Redesigning an antibody Fv against a SpoIIAA-like protein

The target is a SpoIIAA-like protein from Desulfobaculum bizertense. Its site is a helical surface, rich in aromatic and aliphatic side chains, with several charged residues among them. All structures and binding effects described here are predicted by computation, and none has been measured.

Target sequence: MIERIVLPQNSEALAFRICEKVTKEEYLDVVRPAAEEAFSGDKKIPLFIEVEPGTSFEVAALFEDSFVALKFHGKISRAAFVADEAWIKNTVSVVKTVLRIDAQTFPHEQRLDAIQWVTQ

Starting Fv: VH: QVQLKESGPGLVAPSQSLSITCTVSGFPLIAYDANWVRQPPEKGLEWLGMISIFGFTFYNSALKSRLSITKDNSKSQVFLKMNSLQTDDTARYYCAMGRHGEGLDYWGQGTLVTVSA VL: NIMMTQSPSSLAVSAGEKVTMSCKSSQSVLQRLIEKNFLAWYQQKPGQSPKLLIYWASTRASGVPDRFTGSGSGTDFTLTINSVQTEDLAVYYCHQYVFLGTFGGGTKLEIK

A model of the two together, with the target as the first chain:
Amino acid sequence: MIERIVLPQNSEALAFRICEKVTKEEYLDVVRPAAEEAFSGDKKIPLFIEVEPGTSFEVAALFEDSFVALKFHGKISRAAFVADEAWIKNTVSVVKTVLRIDAQTFPHEQRLDAIQWVTQ
Amino acid sequence: QVQLKESGPGLVAPSQSLSITCTVSGFPLIAYDANWVRQPPEKGLEWLGMISIFGFTFYNSALKSRLSITKDNSKSQVFLKMNSLQTDDTARYYCAMGRHGEGLDYWGQGTLVTVSA
Amino acid sequence: NIMMTQSPSSLAVSAGEKVTMSCKSSQSVLQRLIEKNFLAWYQQKPGQSPKLLIYWASTRASGVPDRFTGSGSGTDFTLTINSVQTEDLAVYYCHQYVFLGTFGGGTKLEIK
């Protein structure tokens, strides 16, 4: 499941909470319209992504996820990833080095730190 | 200059496993999707699978249970493992690379693998 | 899997003639977020590795001559060679990469 959320004291950030099982249709119905709206202007937008433990992804969703970052990387000021699973660090390493996004991972106990960091 | 070179066993007995290494030079492997493609003698191309820039693996559904693709970005190497080989797995095995969302710009020369009793 | 069907399986033409060949997919290869058809064409000359000609259905790869043109959208695609040269003797493959990957069966081009 992908849910668009609103960060405390920052309505400009694009933020998602991801849990349970993620499908291709959720990426198309939730992420695409939200990204098109948020990245329509000239300003770069903070991106905040929270991944709950035990989240699984449909194979088709993994394909779709890989293209969101490609399309919008130039419109992102910073990206915070709140997740405890080890695989997220490899993903963030690619985001930093290939897409050249200022990105950082945070464990769930540091969620408030992530919100403060991403909105600076 | 860009180079991709496959290194494999040449001859394999039936029921054995195949391991092939693709060694990449001239570009950073982390920036490319890595694909494996095979071609049986006098036949067409068959996509085996890929490992994306994000480290996610995707496989031909008919072969998925027998395939494993891994990579080591620091060594500029991509690895193919295939289990339970039979004679109809005889083919030239290619590694091929492309930027995410684009075509496969770079191909190795391929390595011939013959499965014979 | 998305099935890819190429036609004809083979053809022969004289040098200088125009050639068209077809590639059809069982499902759309349009990637909705990128808004590109994830369809590529490859040339494989005898004894050689495949070479990328076209990606995104109609974008020529670097160094590919202007005589090679890709067209189509959705499920129906065409590779056109405007004036065939003798060095164009090859098998031509289409490939979708919108979901997993699938090659077509190939079209063998011969020069009379």

Antibody residues carry the label HC (heavy chain) or LC (light chain), and unlabelled residues belong to the target. Numbering is sequential along each chain and follows no antibody scheme. The starting Fv is the first lead, and each trial is made from and compared with the current lead.

Trial 1. HC I53→L + LC L33→G is predicted to weaken binding. In the current lead, HC I53 rests against V94, while LC L33, in CDR-L1, lies among R32, F67, V68 and K71 and hydrogen-bonds to K71 through its backbone. The variant cannot be placed reliably on the target. Glycine removes a well-packed side chain and loosens the loop, so it is the likelier cause.

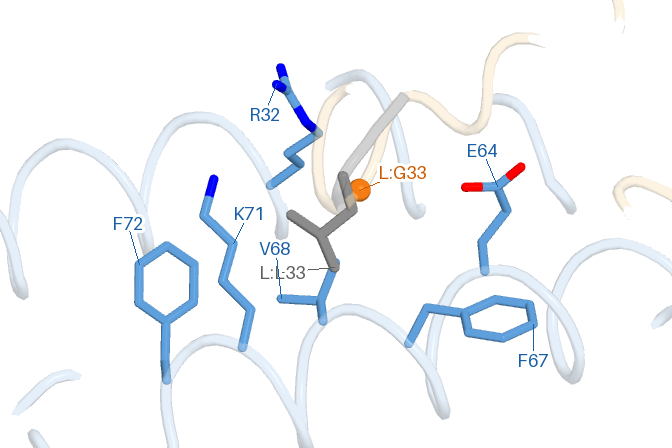
LC L33→G beside R32, F67, V68 and K71, with the old side chain in gray, the new residue in orange and target residues in blue. Only one of the repeated predictions is pictured each time, with dashes for its possible hydrogen bonds; the text goes by what most predictions agree on, which may be fewer bonds.

Trial 2. For HC I30→E + LC F99→Y, the predicted effect is negative. HC I30 covers V94 and V98, and LC F99 meets V59, A60 and F63. The new contacts are uncertain, but both patches are nonpolar, and burying a carboxylate or hydroxyl there could cost hydrogen bonds to water without replacing them.

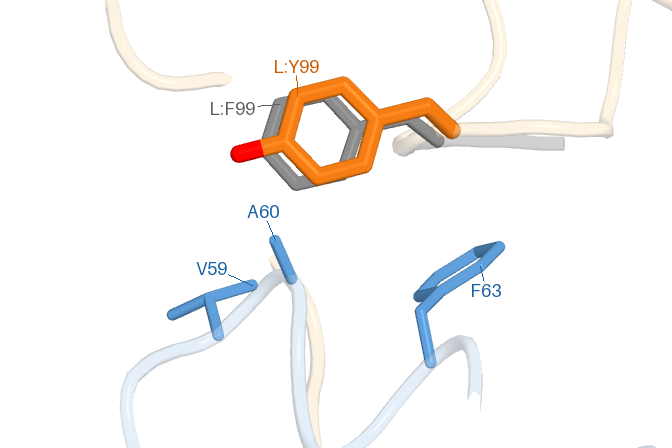
LC F99→Y with target V59, A60 and F63.

Trial 3. With HC F54→H + LC L33→E, predicted affinity decreases sharply. HC F54, in CDR-H2, sits against S66 and V94, and LC L33 against F67, V68 and their neighbours. No dependable complex emerges. Both changes put polar groups where hydrocarbon lay, which probably undermines packing at two separate parts of the site.

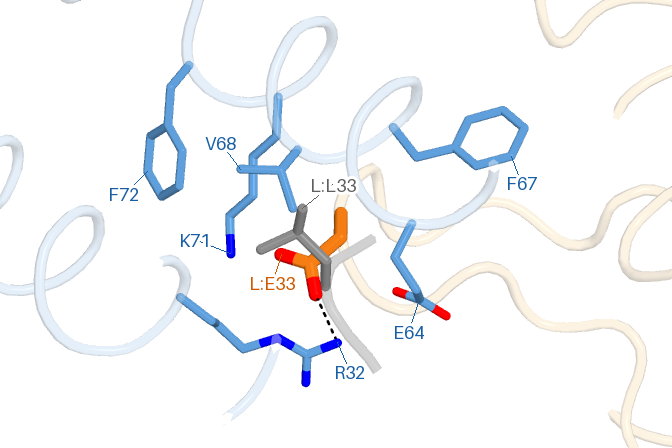
LC L33→E among target R32, E64, F67, V68 and K71.

Trial 4. LC F38→M + LC F99→L is predicted to be deleterious. The LC F38 ring contacts F67, and the LC F99 ring contacts V59, A60 and F63. Where the replacements settle is unclear. Both are hydrophobic, which suggests that the broad, flat shape of phenylalanine matters at one or both positions.

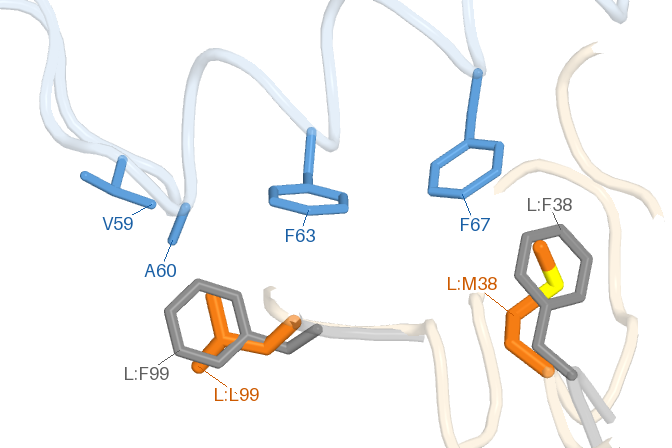
LC F38→M + LC F99→L near target V59, A60, F63 and F67.

Trial 5. HC F56→L + LC F38→W is predicted to weaken binding greatly. HC F56 reaches L62 and W87 in the current lead, while LC F38 leans on F67. The variant has no trustworthy binding geometry. Leucine may underfill the first space, tryptophan may crowd the second, or both.

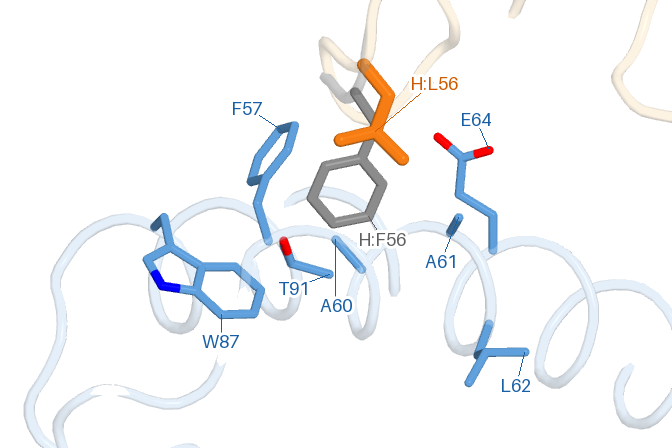
HC F56→L with nearby target residues, including L62, W87 and T91.

Trial 6. HC I53→L + LC L100→W is predicted to strengthen binding, and both changes enter the current lead. HC L53 keeps the contact with V94. LC W100 extends beyond F63 to V59 and A60, although LC F99 loses its hold on that same patch. Elsewhere, HC I30 gains T97 and HC A31 gains V98. The benefit could come from the larger ring or from closer seating of the heavy chain.

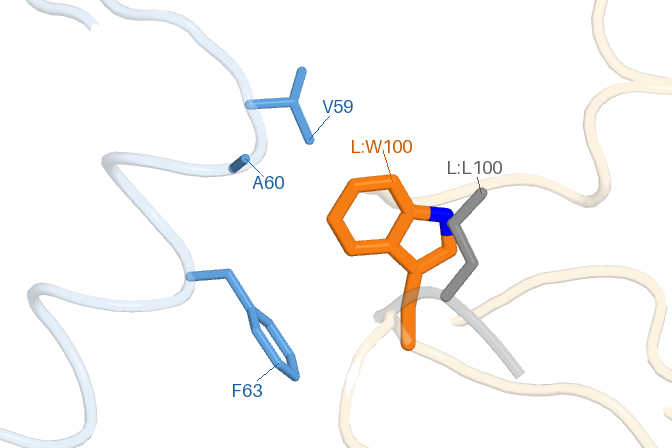
LC L100→W beside target V59, A60 and F63.

Trial 7. With LC Q31→H + LC V98→N, predicted affinity increases, and the pair is carried forward. LC H31 preserves glutamine's hydrogen bond to E64 and its contact with F67, while LC position 98 only grazes F63 before and after. LC F99 regains its patch, but contacts lapse between HC I30 and T97, HC F56 and W87, and LC W100 and V59. Histidine may suit a spot between an acid and an aromatic ring, though its contribution is not isolated.

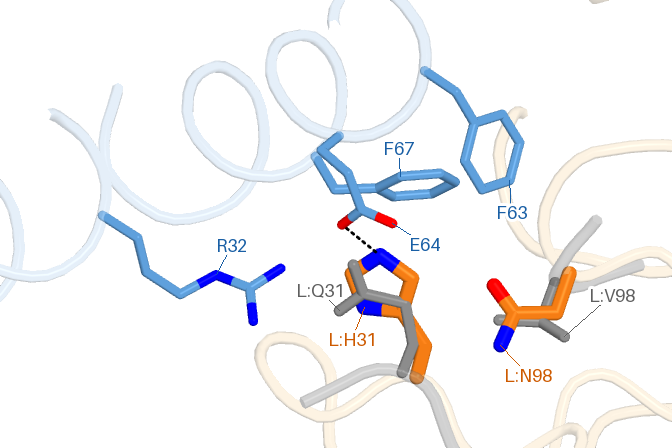
LC Q31→H + LC V98→N with target R32, F63, E64 and F67.

Trial 8. The predicted effect of HC F56→G + LC L33→K is strongly negative. Glycine deletes the ring that lies against L62. Lysine brings a positive charge to a position flanked by R32 and K71, where leucine also touches F67, V68 and F72. Lost packing and repulsion are plausible causes, although the modelled complex is too uncertain to confirm them.

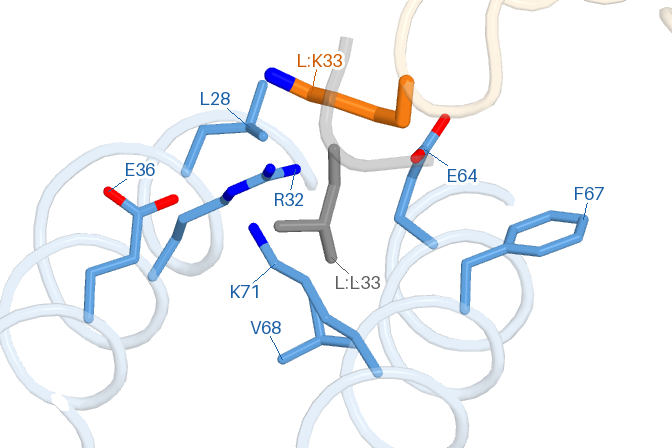
LC L33→K near target R32, E36, F67, V68 and K71.

Trial 9. LC L30→Y + LC N37→E is predicted to be beneficial and joins the current lead. Neither CDR-L1 position makes lasting contact with the target, before or after. The only contact gained is in the other chain, where HC F56 returns to W87. An effect on loop shape is possible, but the local contacts do not explain this result.

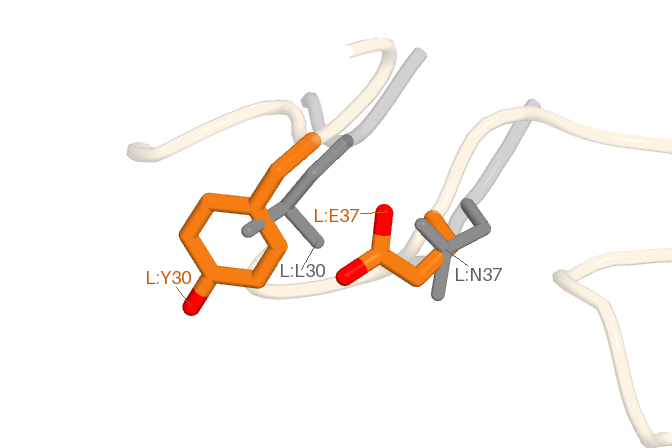
LC L30→Y + LC N37→E, with no target residue close enough to draw.

Trial 10. Under HC F54→H + HC F56→L, predicted affinity decreases steeply. In the current lead, these CDR-H2 rings cover a largely nonpolar stretch: S66, V94 and L99 for HC F54, and L62 and W87 for HC F56. The variant's position is unresolved. A polar ring and a smaller aliphatic group probably cover that stretch poorly.

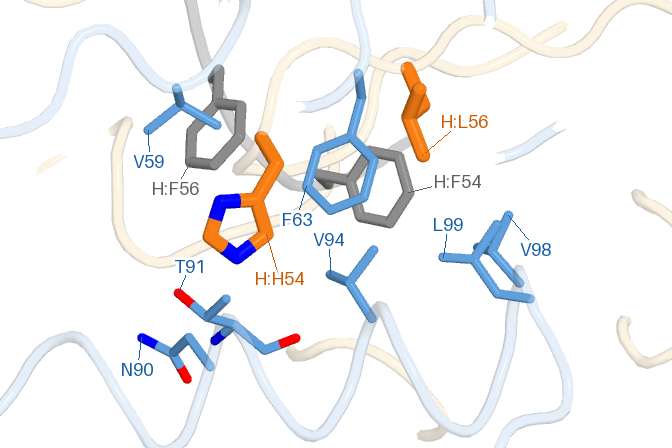
HC F54→H + HC F56→L with target residues including F63, T91, V94 and L99.

Trial 11. HC F54→V + LC F38→L is predicted to be highly deleterious. HC V54 touches V95 in place of S66, V94 and L99, while LC L38 still meets F67. HC I30 and HC L53 also leave V94, and HC F56 trades W87 for T91. New contacts with L70 and L62 apparently fail to compensate, suggesting that smaller side chains let the heavy chain slip into a poorer fit.

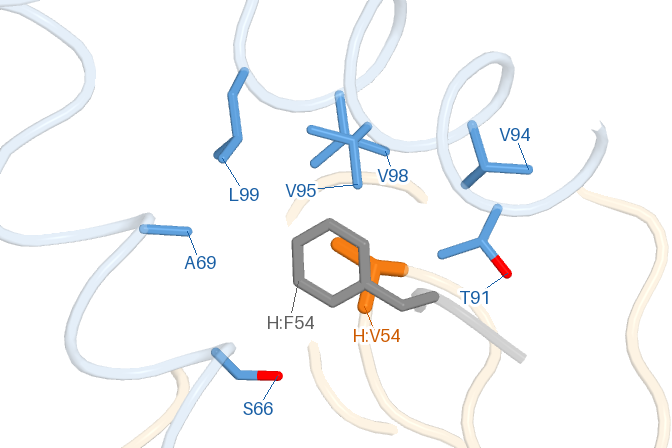
HC F54→V among target S66, V94, V95 and L99.

Trial 12. LC R32→Q + LC I34→V is predicted to be roughly neutral, so the current lead stands. Glutamine replaces a close approach of like charges at target R32 with a backbone hydrogen bond, and valine keeps the F67 contact. Meanwhile, HC I30, HC L53 and HC F54 lose V94, and HC F54 picks up L70, V95 and V98. These gains and losses may cancel.

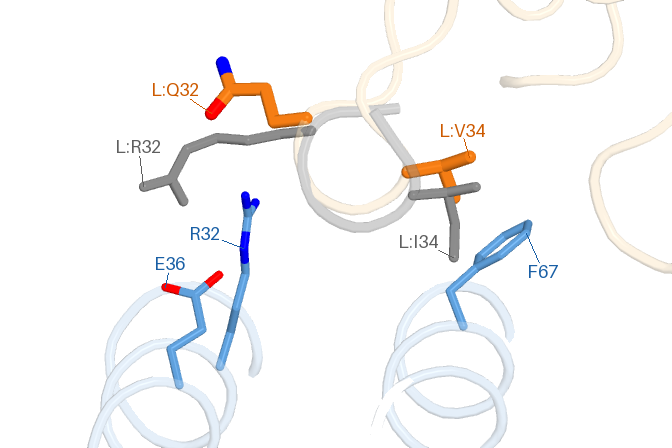
LC R32→Q + LC I34→V beside target R32, E36 and F67.

Trial 13. HC G101→S + LC L33→R is predicted to weaken binding severely. HC G101, in CDR-H3, just brushes F67, and serine may crowd it or strain the loop. Arginine, like glutamate and lysine earlier, puts charge where LC L33 nestles against F67, V68 and F72. Without a reliable structure, either explanation remains open.

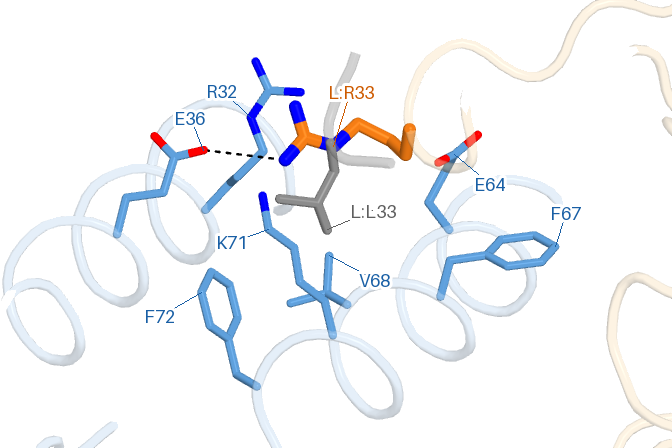
LC L33→R with target R32, F67, V68, K71 and F72.

Trial 14. For HC G101→L + LC I34→K, the predicted effect is large and negative. Both positions border F67, the glycine marginally and the isoleucine through direct packing. Their new contacts cannot be assigned. Leucine may need room or a backbone shape that CDR-H3 cannot offer, and lysine may cover F67 less well than isoleucine.

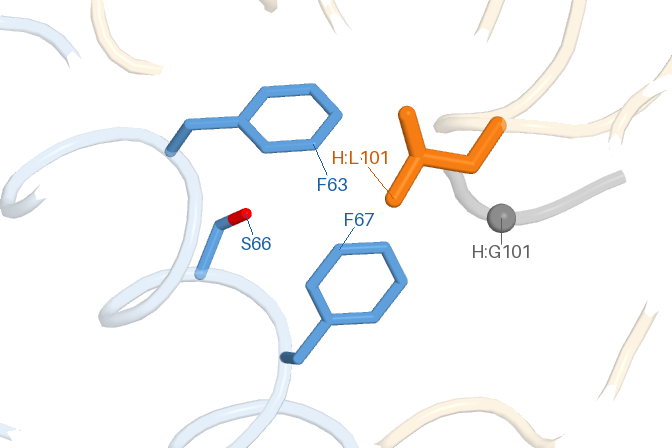
HC G101→L near target F63, S66 and F67.

Trial 15. HC S52→N + LC W100→L has a positive predicted effect, and both changes are kept. HC N52 comes just within reach of S66, where serine made no lasting contact. The restored LC L100 gives up tryptophan's contacts with V59, A60 and F63, while HC F58 gains L62. The tryptophan thus seems dispensable here, perhaps because LC F99 covers the same patch. These modest contact gains only partly explain the outcome.

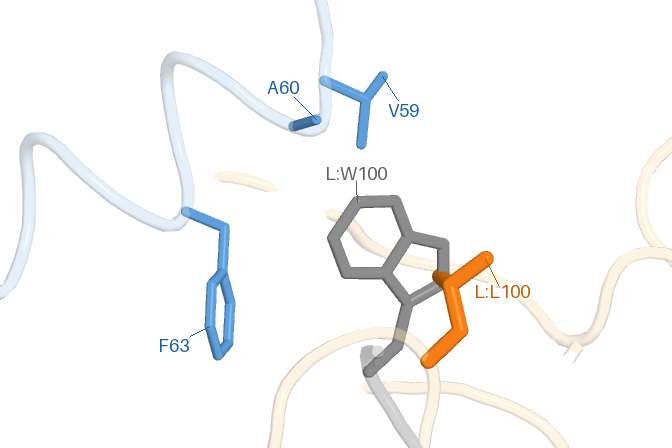
LC W100→L with target V59, A60 and F63.

Trial 16. With LC E35→W + LC F38→W, predicted affinity decreases greatly. LC E35 only skims K71, whereas LC F38 fits against F63 and F67. No convincing arrangement is found for the variant. LC F38→W also accompanies the large loss in trial 5, which points to excess bulk there, although it is never tested alone.

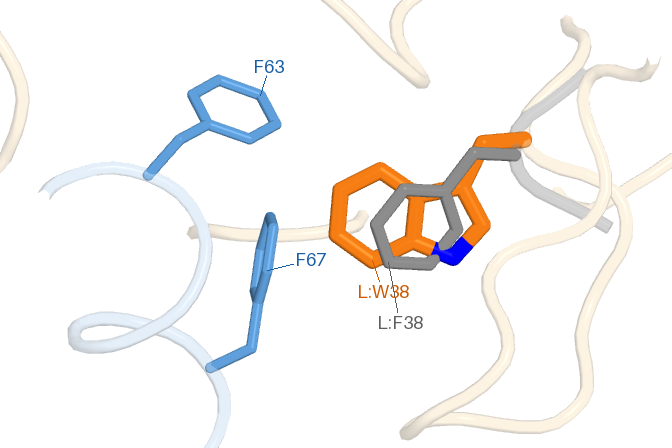
LC F38→W beside target F63 and F67.

The best design is the lead from trial 15, with predicted binding far stronger than that of the starting Fv. It carries HC S52→N + HC I53→L + LC L30→Y + LC Q31→H + LC N37→E + LC V98→N.

Final Fv: VH: QVQLKESGPGLVAPSQSLSITCTVSGFPLIAYDANWVRQPPEKGLEWLGMINLFGFTFYNSALKSRLSITKDNSKSQVFLKMNSLQTDDTARYYCAMGRHGEGLDYWGQGTLVTVSA VL: NIMMTQSPSSLAVSAGEKVTMSCKSSQSVYHRLIEKEFLAWYQQKPGQSPKLLIYWASTRASGVPDRFTGSGSGTDFTLTINSVQTEDLAVYYCHQYNFLGTFGGGTKLEIK

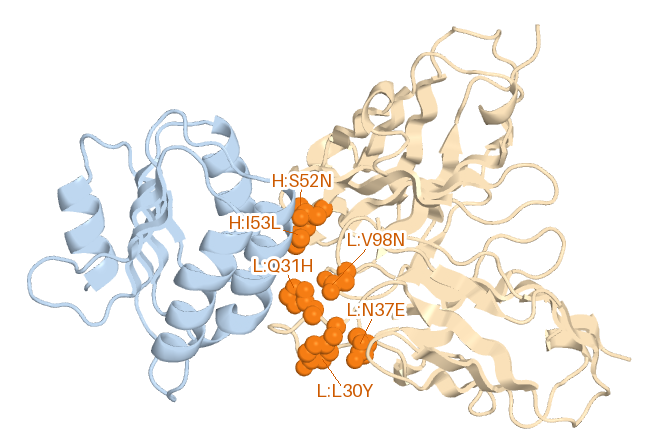
The final complex, with the target in pale blue, the Fv in pale orange and side chains that differ from the start as orange spheres.

Against this target, the predictions favor a closely fitted hydrophobic surface. On the heavy chain, the aromatic rings of HC F54, HC F56 and HC F58 span V59, L62, F63, W87, T91 and V94, supported by aliphatic HC I30 and HC L53 around V94. On the light chain, LC F38 and LC F99 supply phenyl rings around F63, LC I34 joins LC F38 at F67, and LC L33 places an uncharged, branched side chain against F67, V68, K71 and F72. Histidines add hydrogen bonds, HC H100 to S66 and LC H31 to E64, while also lying against F67.

The predictions disfavor designs with charge or glycine at LC 33, smaller or more polar residues at HC 54 and HC 56, a differently shaped residue at LC 38 or LC 99, or a side chain at HC 101. Charge at HC 30 or LC 34 also accompanies predicted losses. Because all changes come in pairs, each preference is an inference. Overall, the predictions favor preserving the central phenylalanines and LC L33 while adjusting the loop positions around them.